# Designing a nanobody against a DUF4158 domain

The nanobody in this run covered a mostly helical patch on a DUF4158 domain-containing protein from Chloroflexota. One helix ran through the site, with a hydrophobic middle and acidic residues at either end, flanked by loops and a helix near the N-terminus. All structures and outcomes here were predicted by a model, and none was measured.

Target sequence: MSESAFSHEELLRDAKFKPEDIAEIHQRRRDNNRLGFAYQLAFVRLTNRLPAQQPLEILDELLTYVAVQLDIPGPAIAEYQQRRQTIVEHGGAVVDYLGLRSFGEGEIQADIYGRFREVP

Starting nanobody: QVQLAESGGGLVQPGGSLRLSCSASGGFSTNYLMGWYRQAPGKQRELVASIISGGGTYTNYADSVKGRFTISRDNVEKRVYLEMNNLKPEDTAVYYCNAIIRTDEYWGQGTQVTVSS

The predicted pose of the binder on its target:
């Protein structure tokens, strides 16, 4: 019985950031916001949906891998969880960044399984 | 710049054991993903085992090595180990250490493991 939600190969394929991603993440200035935004970005790429927002749905291994890539301690996500409006805004920004609003307005996020493309 | 050095490869009989070591030199944070890949002649390089360290510790194994191989790290040194038990001829390959530190990926030169009678 596997304890991971995904394989190492899936993490490397779907959750590894490219330089363009790093530039987008760095539009936020504080570590907790960078970690939270990047986590949501990686989550969408890995799962083709947004994480639940309130509270933010956490996949611990994914968060740890995102934290490794940003060199930000994963526990900073706890501070991000307090930022309810920021979490929702970042979810929208991730969808915009990935170009996923090409489906029906307002309904393309977590409820549109299998319609997301992994690469913009 | 990080440099990776593997050691511990060699020739062993089926059923035997080997311990591979990978050391990382240069500055890097306590947050990393390190692991072992292997490549047999004529085959694609495949993940064998990985360890992610950065607020929690997570390991992953290829199905073909689960229960026989164990990845671990040395808390005192910047080293990662692969303990390989009950080795089989199909484990014969060049084993490569890999590290992801921030967004940079590093590879060692590889060490040959040969399992043969």

Residues are numbered sequentially along each chain, not by an antibody scheme. Initially, the binder's CDR2 lay along the target's Asp60, Glu61, Thr64 and Tyr65. CDR1 reached Tyr65, Val68 and Asp71, CDR3 met Lys16, Ile22 and Asp71, and the framework helped cover His8. Each round made substitutions in the parent, meaning the best design so far.

1. The first round evaluated Y32V/G56N, which was predicted to bind more weakly than the parent. In CDR1, valine only grazed the target's Val68, as tyrosine had. In CDR2, Asn56 added a faint contact with the target's Asp60 to glycine's with Thr64. These small differences did not explain the decline.

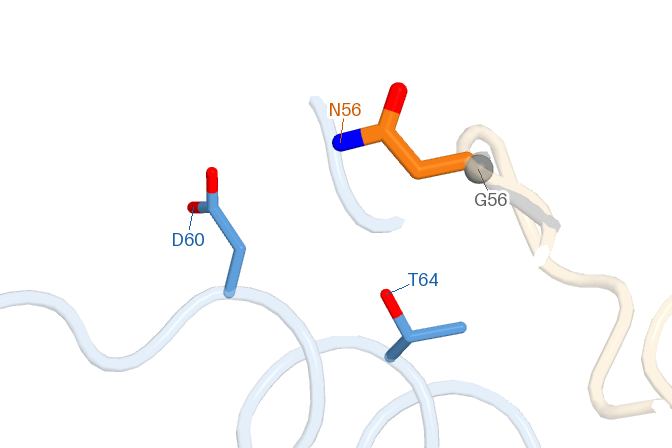
G56N near the target's Asp60 and Thr64, with the old side chain gray, the new one orange and target residues blue. The close-ups each come from a single predicted structure, whose polar contacts are dashed; some don't hold up in repeat predictions, and the text doesn't count them.

2. By the model's reckoning, I52S/T103I was a weaker binder than the parent. CDR2's Ile52 had rested against the target's Thr64 and Tyr65, whereas the smaller serine scarcely reached Thr64. In CDR3, Ile103 met the target's Gln69 but gave up threonine's Ile22 contact and backbone hydrogen bond to Lys16. Binder contacts with Val68, Tyr65 and His8 also suffered, suggesting a general loosening.

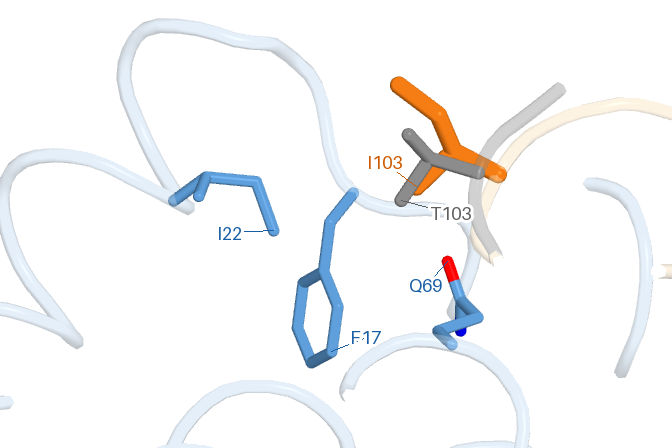
T103I with the target's Phe17, Ile22 and Gln69.

3. In the Y32W/T103P variant, predicted binding was far weaker than in the parent. The model could not place it reliably. Proline lacks a backbone NH and restricts loop shape, which may have disturbed CDR3 beside the target's Lys16, though the bulky tryptophan in CDR1 could also have been responsible.

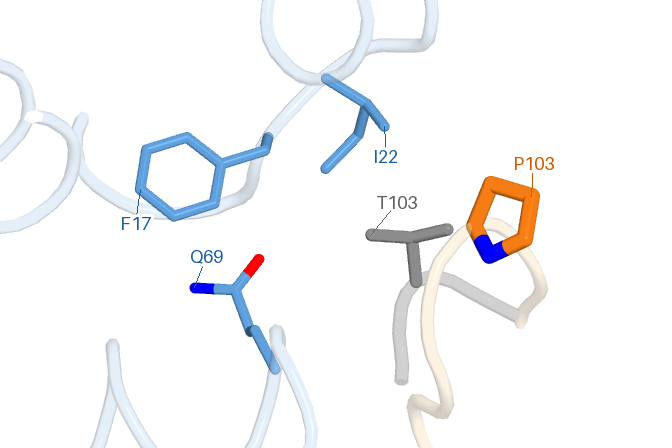
T103P with the target's Phe17, Ile22 and Gln69.

4. Next came S29F/N31H, both in CDR1, with binding predicted to fall far below the parent's. Ser29 had hydrogen-bonded to the target's Asp71, while phenylalanine, lacking a hydroxyl, found no stable partner. His31 kept asparagine's contact with Val68. New CDR2 contacts with the target's Met1 and Ser2 evidently did not compensate.

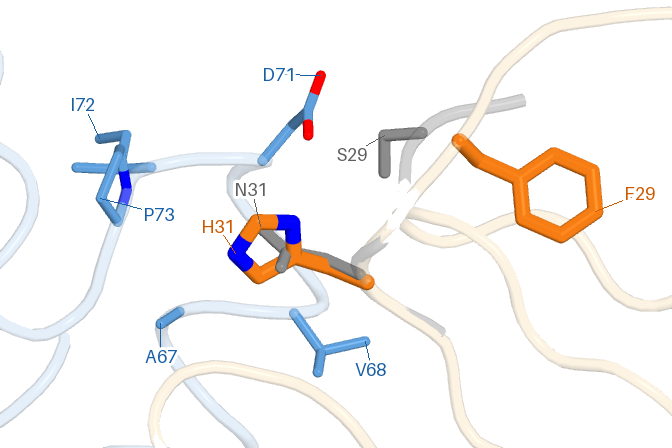
S29F/N31H with the target's Ala67, Val68 and Asp71 to Pro73.

5. The model rated L33Q/I52E a far weaker binder than the parent. It found no dependable arrangement for the complex. CDR1's Leu33 and CDR2's Ile52 had both covered the target's Tyr65. Polar replacements probably suited that ring poorly, and glutamate would also have brought negative charge near the target's Glu61.

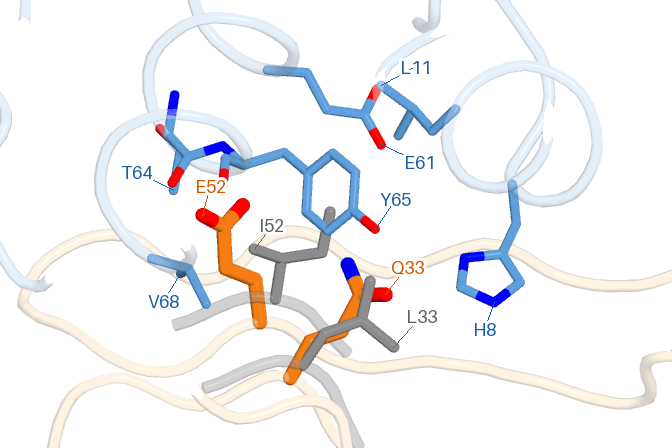
L33Q/I52E laid onto the parent's pose, near the target's Glu61, Thr64, Tyr65 and Val68.

6. With I100V/T103V in CDR3, the computed bond with the target was weaker than the parent's. Position 100 remained at the fringe of the interface. Val103 kept the backbone hydrogen bond to the target's Lys16 and the Ile22 contact, and added Gln69. The binder's Asn60 left the target's His8 as its Tyr37 arrived there. No clear cause emerged.

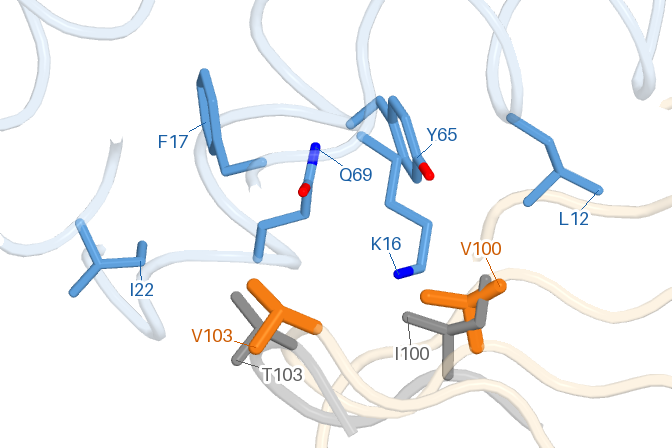
I100V/T103V with the target's Leu12, Lys16, Ile22, Tyr65 and Gln69.

7. This round evaluated S53D/Y58R in CDR2, and predicted binding was far weaker than the parent's. No trustworthy complex resulted. Arginine might seem a match for the target's Asp60 and Glu61, but it replaced a ring that had lain against them and Thr64. Aspartate, meanwhile, put a charge where Ser53 had skimmed the target's hydrophobic Val68. Either could have been costly.

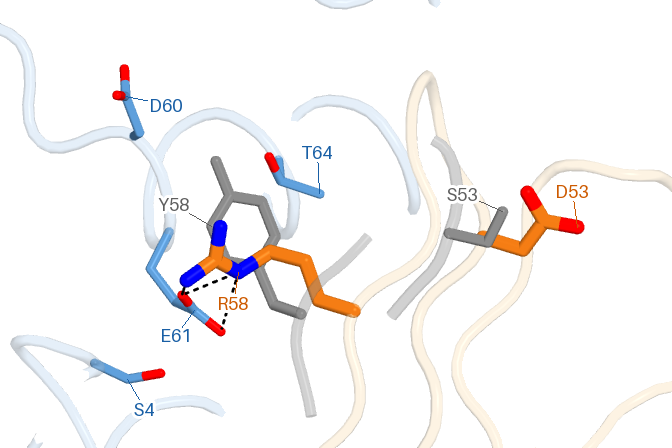
S53D/Y58R with the target's Ser4, Asp60, Glu61 and Thr64.

8. By the model's reckoning, S53T/G54S in CDR2 was a stronger binder than the parent. Thr53 made only light contact with the target's Thr64 and Val68. Where glycine had merely brushed the surface, Ser54 settled against Ala67, hydrogen-bonded to the backbone of Ile72 and Gly74, and paired its own backbone with Gly74. A small hydroxyl plausibly suited this exposed main chain, although the substitutions were not tested separately. Both were carried forward.

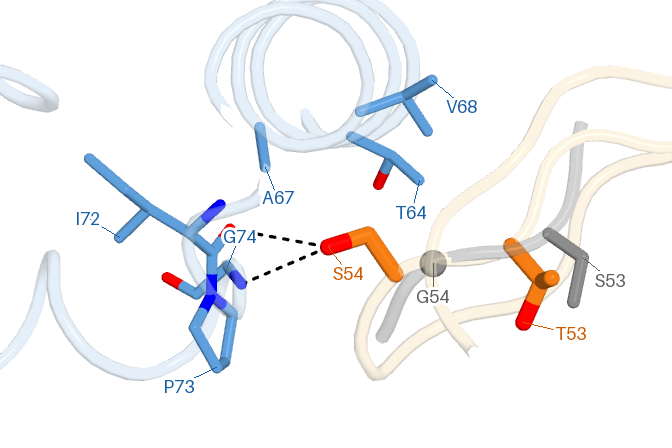
S53T/G54S with the target's Thr64, Ala67, Val68 and Ile72 to Gly74.

9. In the G56V/Y58I variant, again in CDR2, the predicted bond was stronger than in the parent. Val56 touched the target's Thr64 as lightly as glycine had, and Ile58 kept tyrosine's contacts with Asp60 and Glu61 but lost Thr64. The binder's Thr103 gained Gln69 while its Asn31 left Val68. The contacts gave no clear reason, though branched side chains may have steadied the loop. This became the parent.

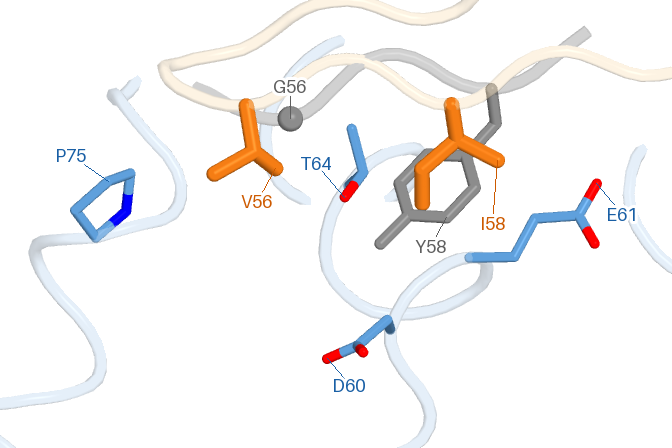
G56V/Y58I with the target's Asp60, Glu61, Thr64 and Pro75.

10. The next pair, S54G/I58H, was expected to bind far more weakly than the parent. Restoring glycine removed position 54's hydrogen bonds to the target's backbone and its close fit against Ala67. His58 kept Asp60 and Glu61, reached Thr64 and hydrogen-bonded to the target's Ser2. The decline fitted a useful role for Ser54, but histidine may have contributed.

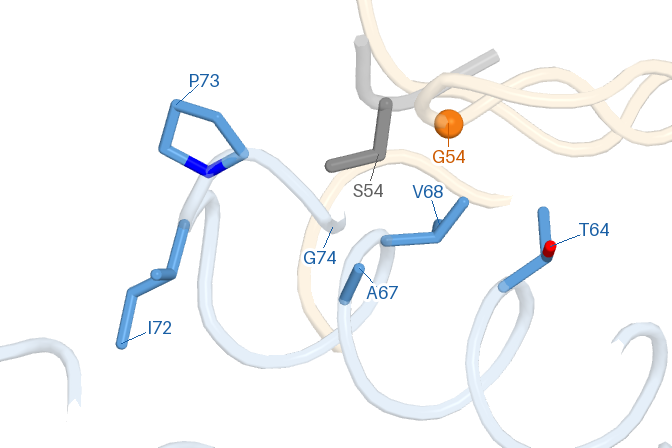
S54G with the target's Thr64, Ala67, Val68 and Ile72 to Gly74.

11. The model judged N31E/G55R a far weaker binder than the parent. Asn31 had by now been hydrogen-bonding to the target's Asp71. Glu31 spread from Ala67 to Pro73 and bonded to Asp71 through its backbone, but set like charges together. CDR2's Arg55, replacing a glycine with little contact, formed a salt bridge with the target's Asp60. Meanwhile the binder's Leu33 lost Tyr65 and its Ser54 lost hydrogen bonds, so the new contacts may have displaced better ones.

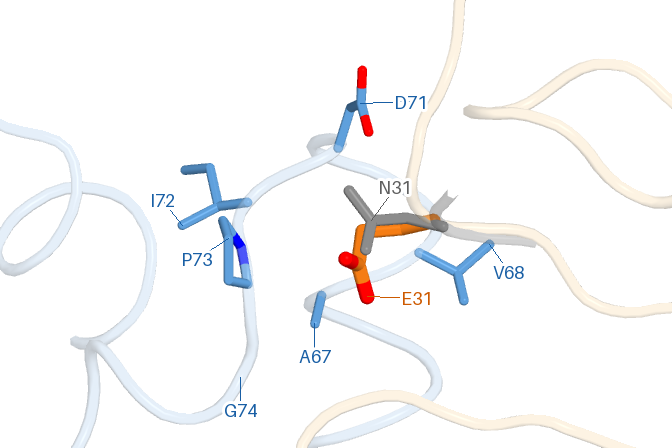
N31E with the target's Ala67, Val68 and Asp71 to Gly74.

12. With I52T/T53V in CDR2, predicted binding was stronger than the parent's. Thr52 lay against the target's Thr64 as isoleucine had, and Val53 kept threonine's light contacts with Thr64 and Val68. The binder's Ser54 traded its side-chain hydrogen bonds at Ile72 and Gly74 for one to Thr64's backbone, keeping its main-chain link to Gly74. Valine may have better suited the nonpolar Val68, but the contacts left the gain unexplained. Both substitutions were kept.

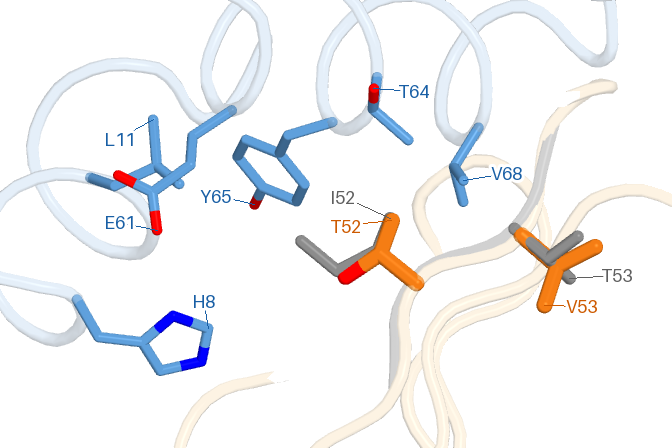
I52T/T53V with the target's Glu61, Thr64, Tyr65 and Val68.

13. This round evaluated I58Q/R102I, predicted to bind far more weakly than the parent. Its position on the target was uncertain. Isoleucine could not reproduce the salt bridge from CDR3's Arg102 to the target's Asp71, a likely cost, although glutamine also replaced the isoleucine resting against Asp60 and Glu61.

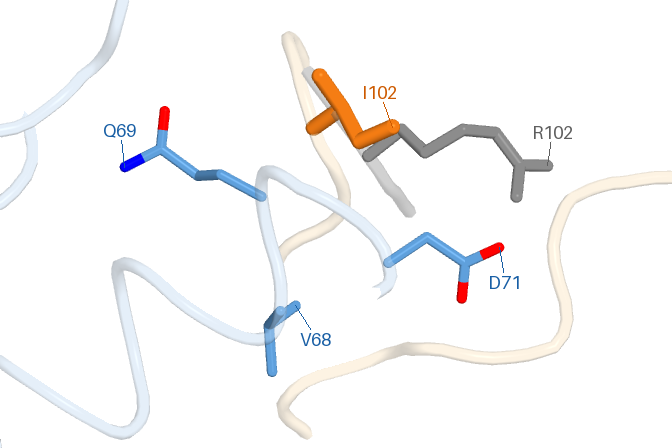
R102I with the target's Val68, Gln69 and Asp71.

14. By the model's reckoning, V53G/S54G was a far weaker binder than the parent. Neither glycine held a consistent contact, so the binder lost Val53's light touch on the helix and Ser54's hold on the target's Thr64, Ala67 and Gly74. Three consecutive glycines may also have left CDR2 too flexible.

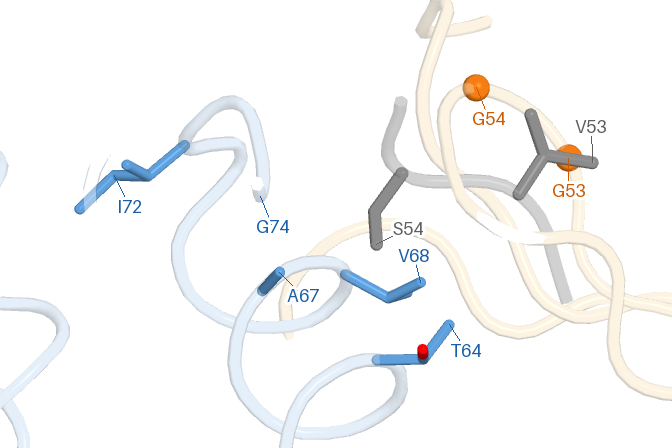
V53G/S54G with the target's Thr64, Ala67, Val68, Ile72 and Gly74.

15. In the N31D/S54F variant, the modelled bond was far weaker than in the parent. No convincing placement was found. Aspartate would have faced the target's Asp71 with a like charge where asparagine had hydrogen-bonded. Phenylalanine had no hydroxyl and was probably too large for serine's niche beside Ala67.

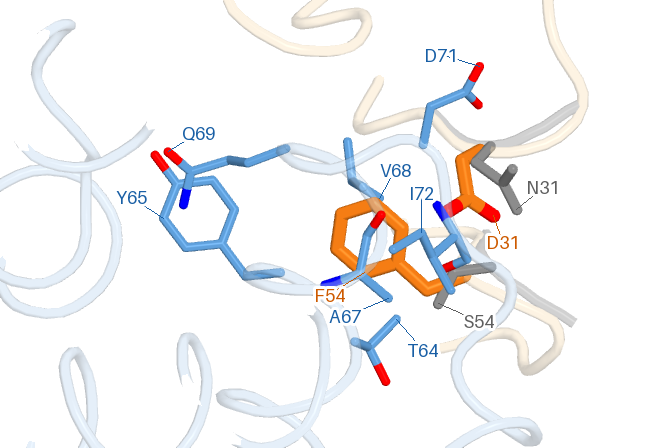
N31D/S54F laid onto the parent's pose, near the target's Thr64, Ala67, Val68 and Asp71.

16. Next came I100V/T103S in CDR3, with binding predicted to be far weaker than the parent's. Val100 remained marginal, and Ser103 only skimmed the target's Lys16 and Gln69, where threonine had sat firmly against Gln69. The binder's Ser54 regained hydrogen bonds to Ile72 and Gly74. Trimming both side chains may have loosened CDR3, but the contacts hardly explained so large a drop.

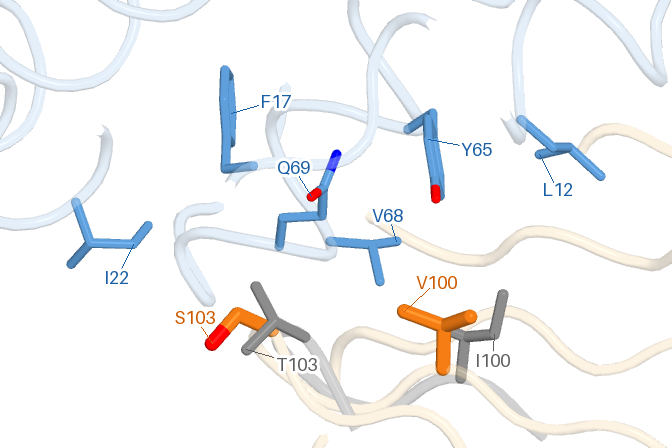
I100V/T103S with the target's Leu12, Ile22, Tyr65, Val68 and Gln69.

17. The model rated N31W/T103Y a far weaker binder than the parent. It could not settle on a binding position. Large aromatics replaced the compact residues meeting the target's Asp71 and Gln69, and may have crowded either site.

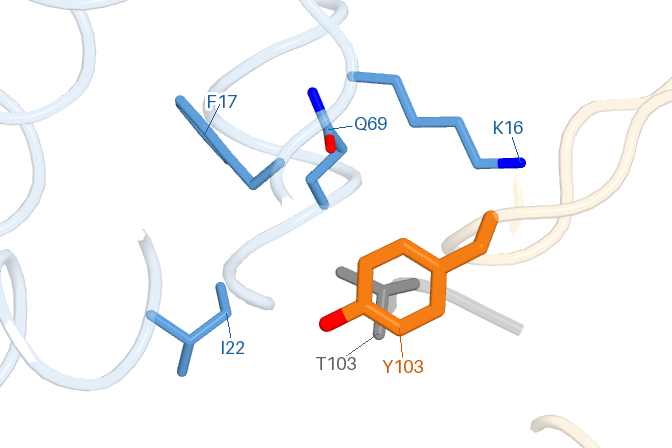
T103Y with the target's Lys16, Phe17, Ile22 and Gln69.

The best design overall came from round 12. It differed from the start by I52T/S53V/G54S/G56V/Y58I, all in CDR2, and was predicted to bind far better, with a confidently modelled interface.

Final nanobody: QVQLAESGGGLVQPGGSLRLSCSASGGFSTNYLMGWYRQAPGKQRELVASITVSGVTITNYADSVKGRFTISRDNVEKRVYLEMNNLKPEDTAVYYCNAIIRTDEYWGQGTQVTVSS

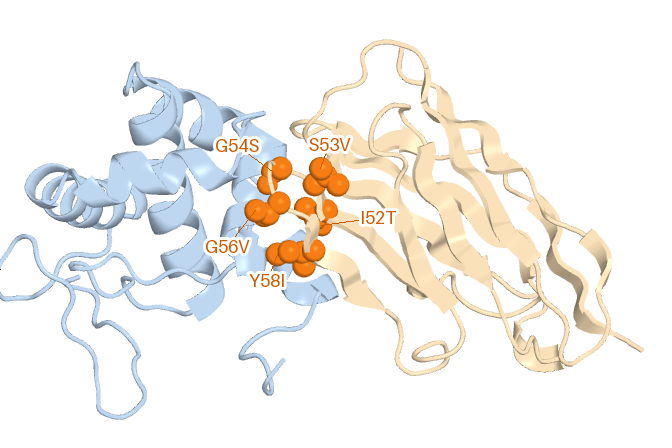
The final complex, with the target pale blue, the binder pale orange and side chains that differ from the start as orange spheres.

## What this target wants from a binder

Along the target's central helix, the predictions favored a CDR2 of compact, uncharged residues: Thr52 against Thr64, branched Val53 and Val56 nearby, and Ile58 against Asp60 and Glu61. At binder position 54 they favored serine, small enough to sit beside Ala67 and able to hydrogen-bond to the target's backbone.

The target's Asp71 was best served by hydrogen bonds from the binder's Ser29 and Asn31 and a salt bridge from Arg102. Elsewhere, the favored binder kept hydrophobic Leu33 on Tyr65, Thr103 against Gln69, and Leu47 with polar Ser50 and Asn60 around His8.

The predictions argued against acids or bulky rings facing Asp71, new charges in CDR2, glycine or phenylalanine at binder position 54, and every replacement tried for Thr103. Because substitutions always came in pairs, these preferences remain inferences about individual positions.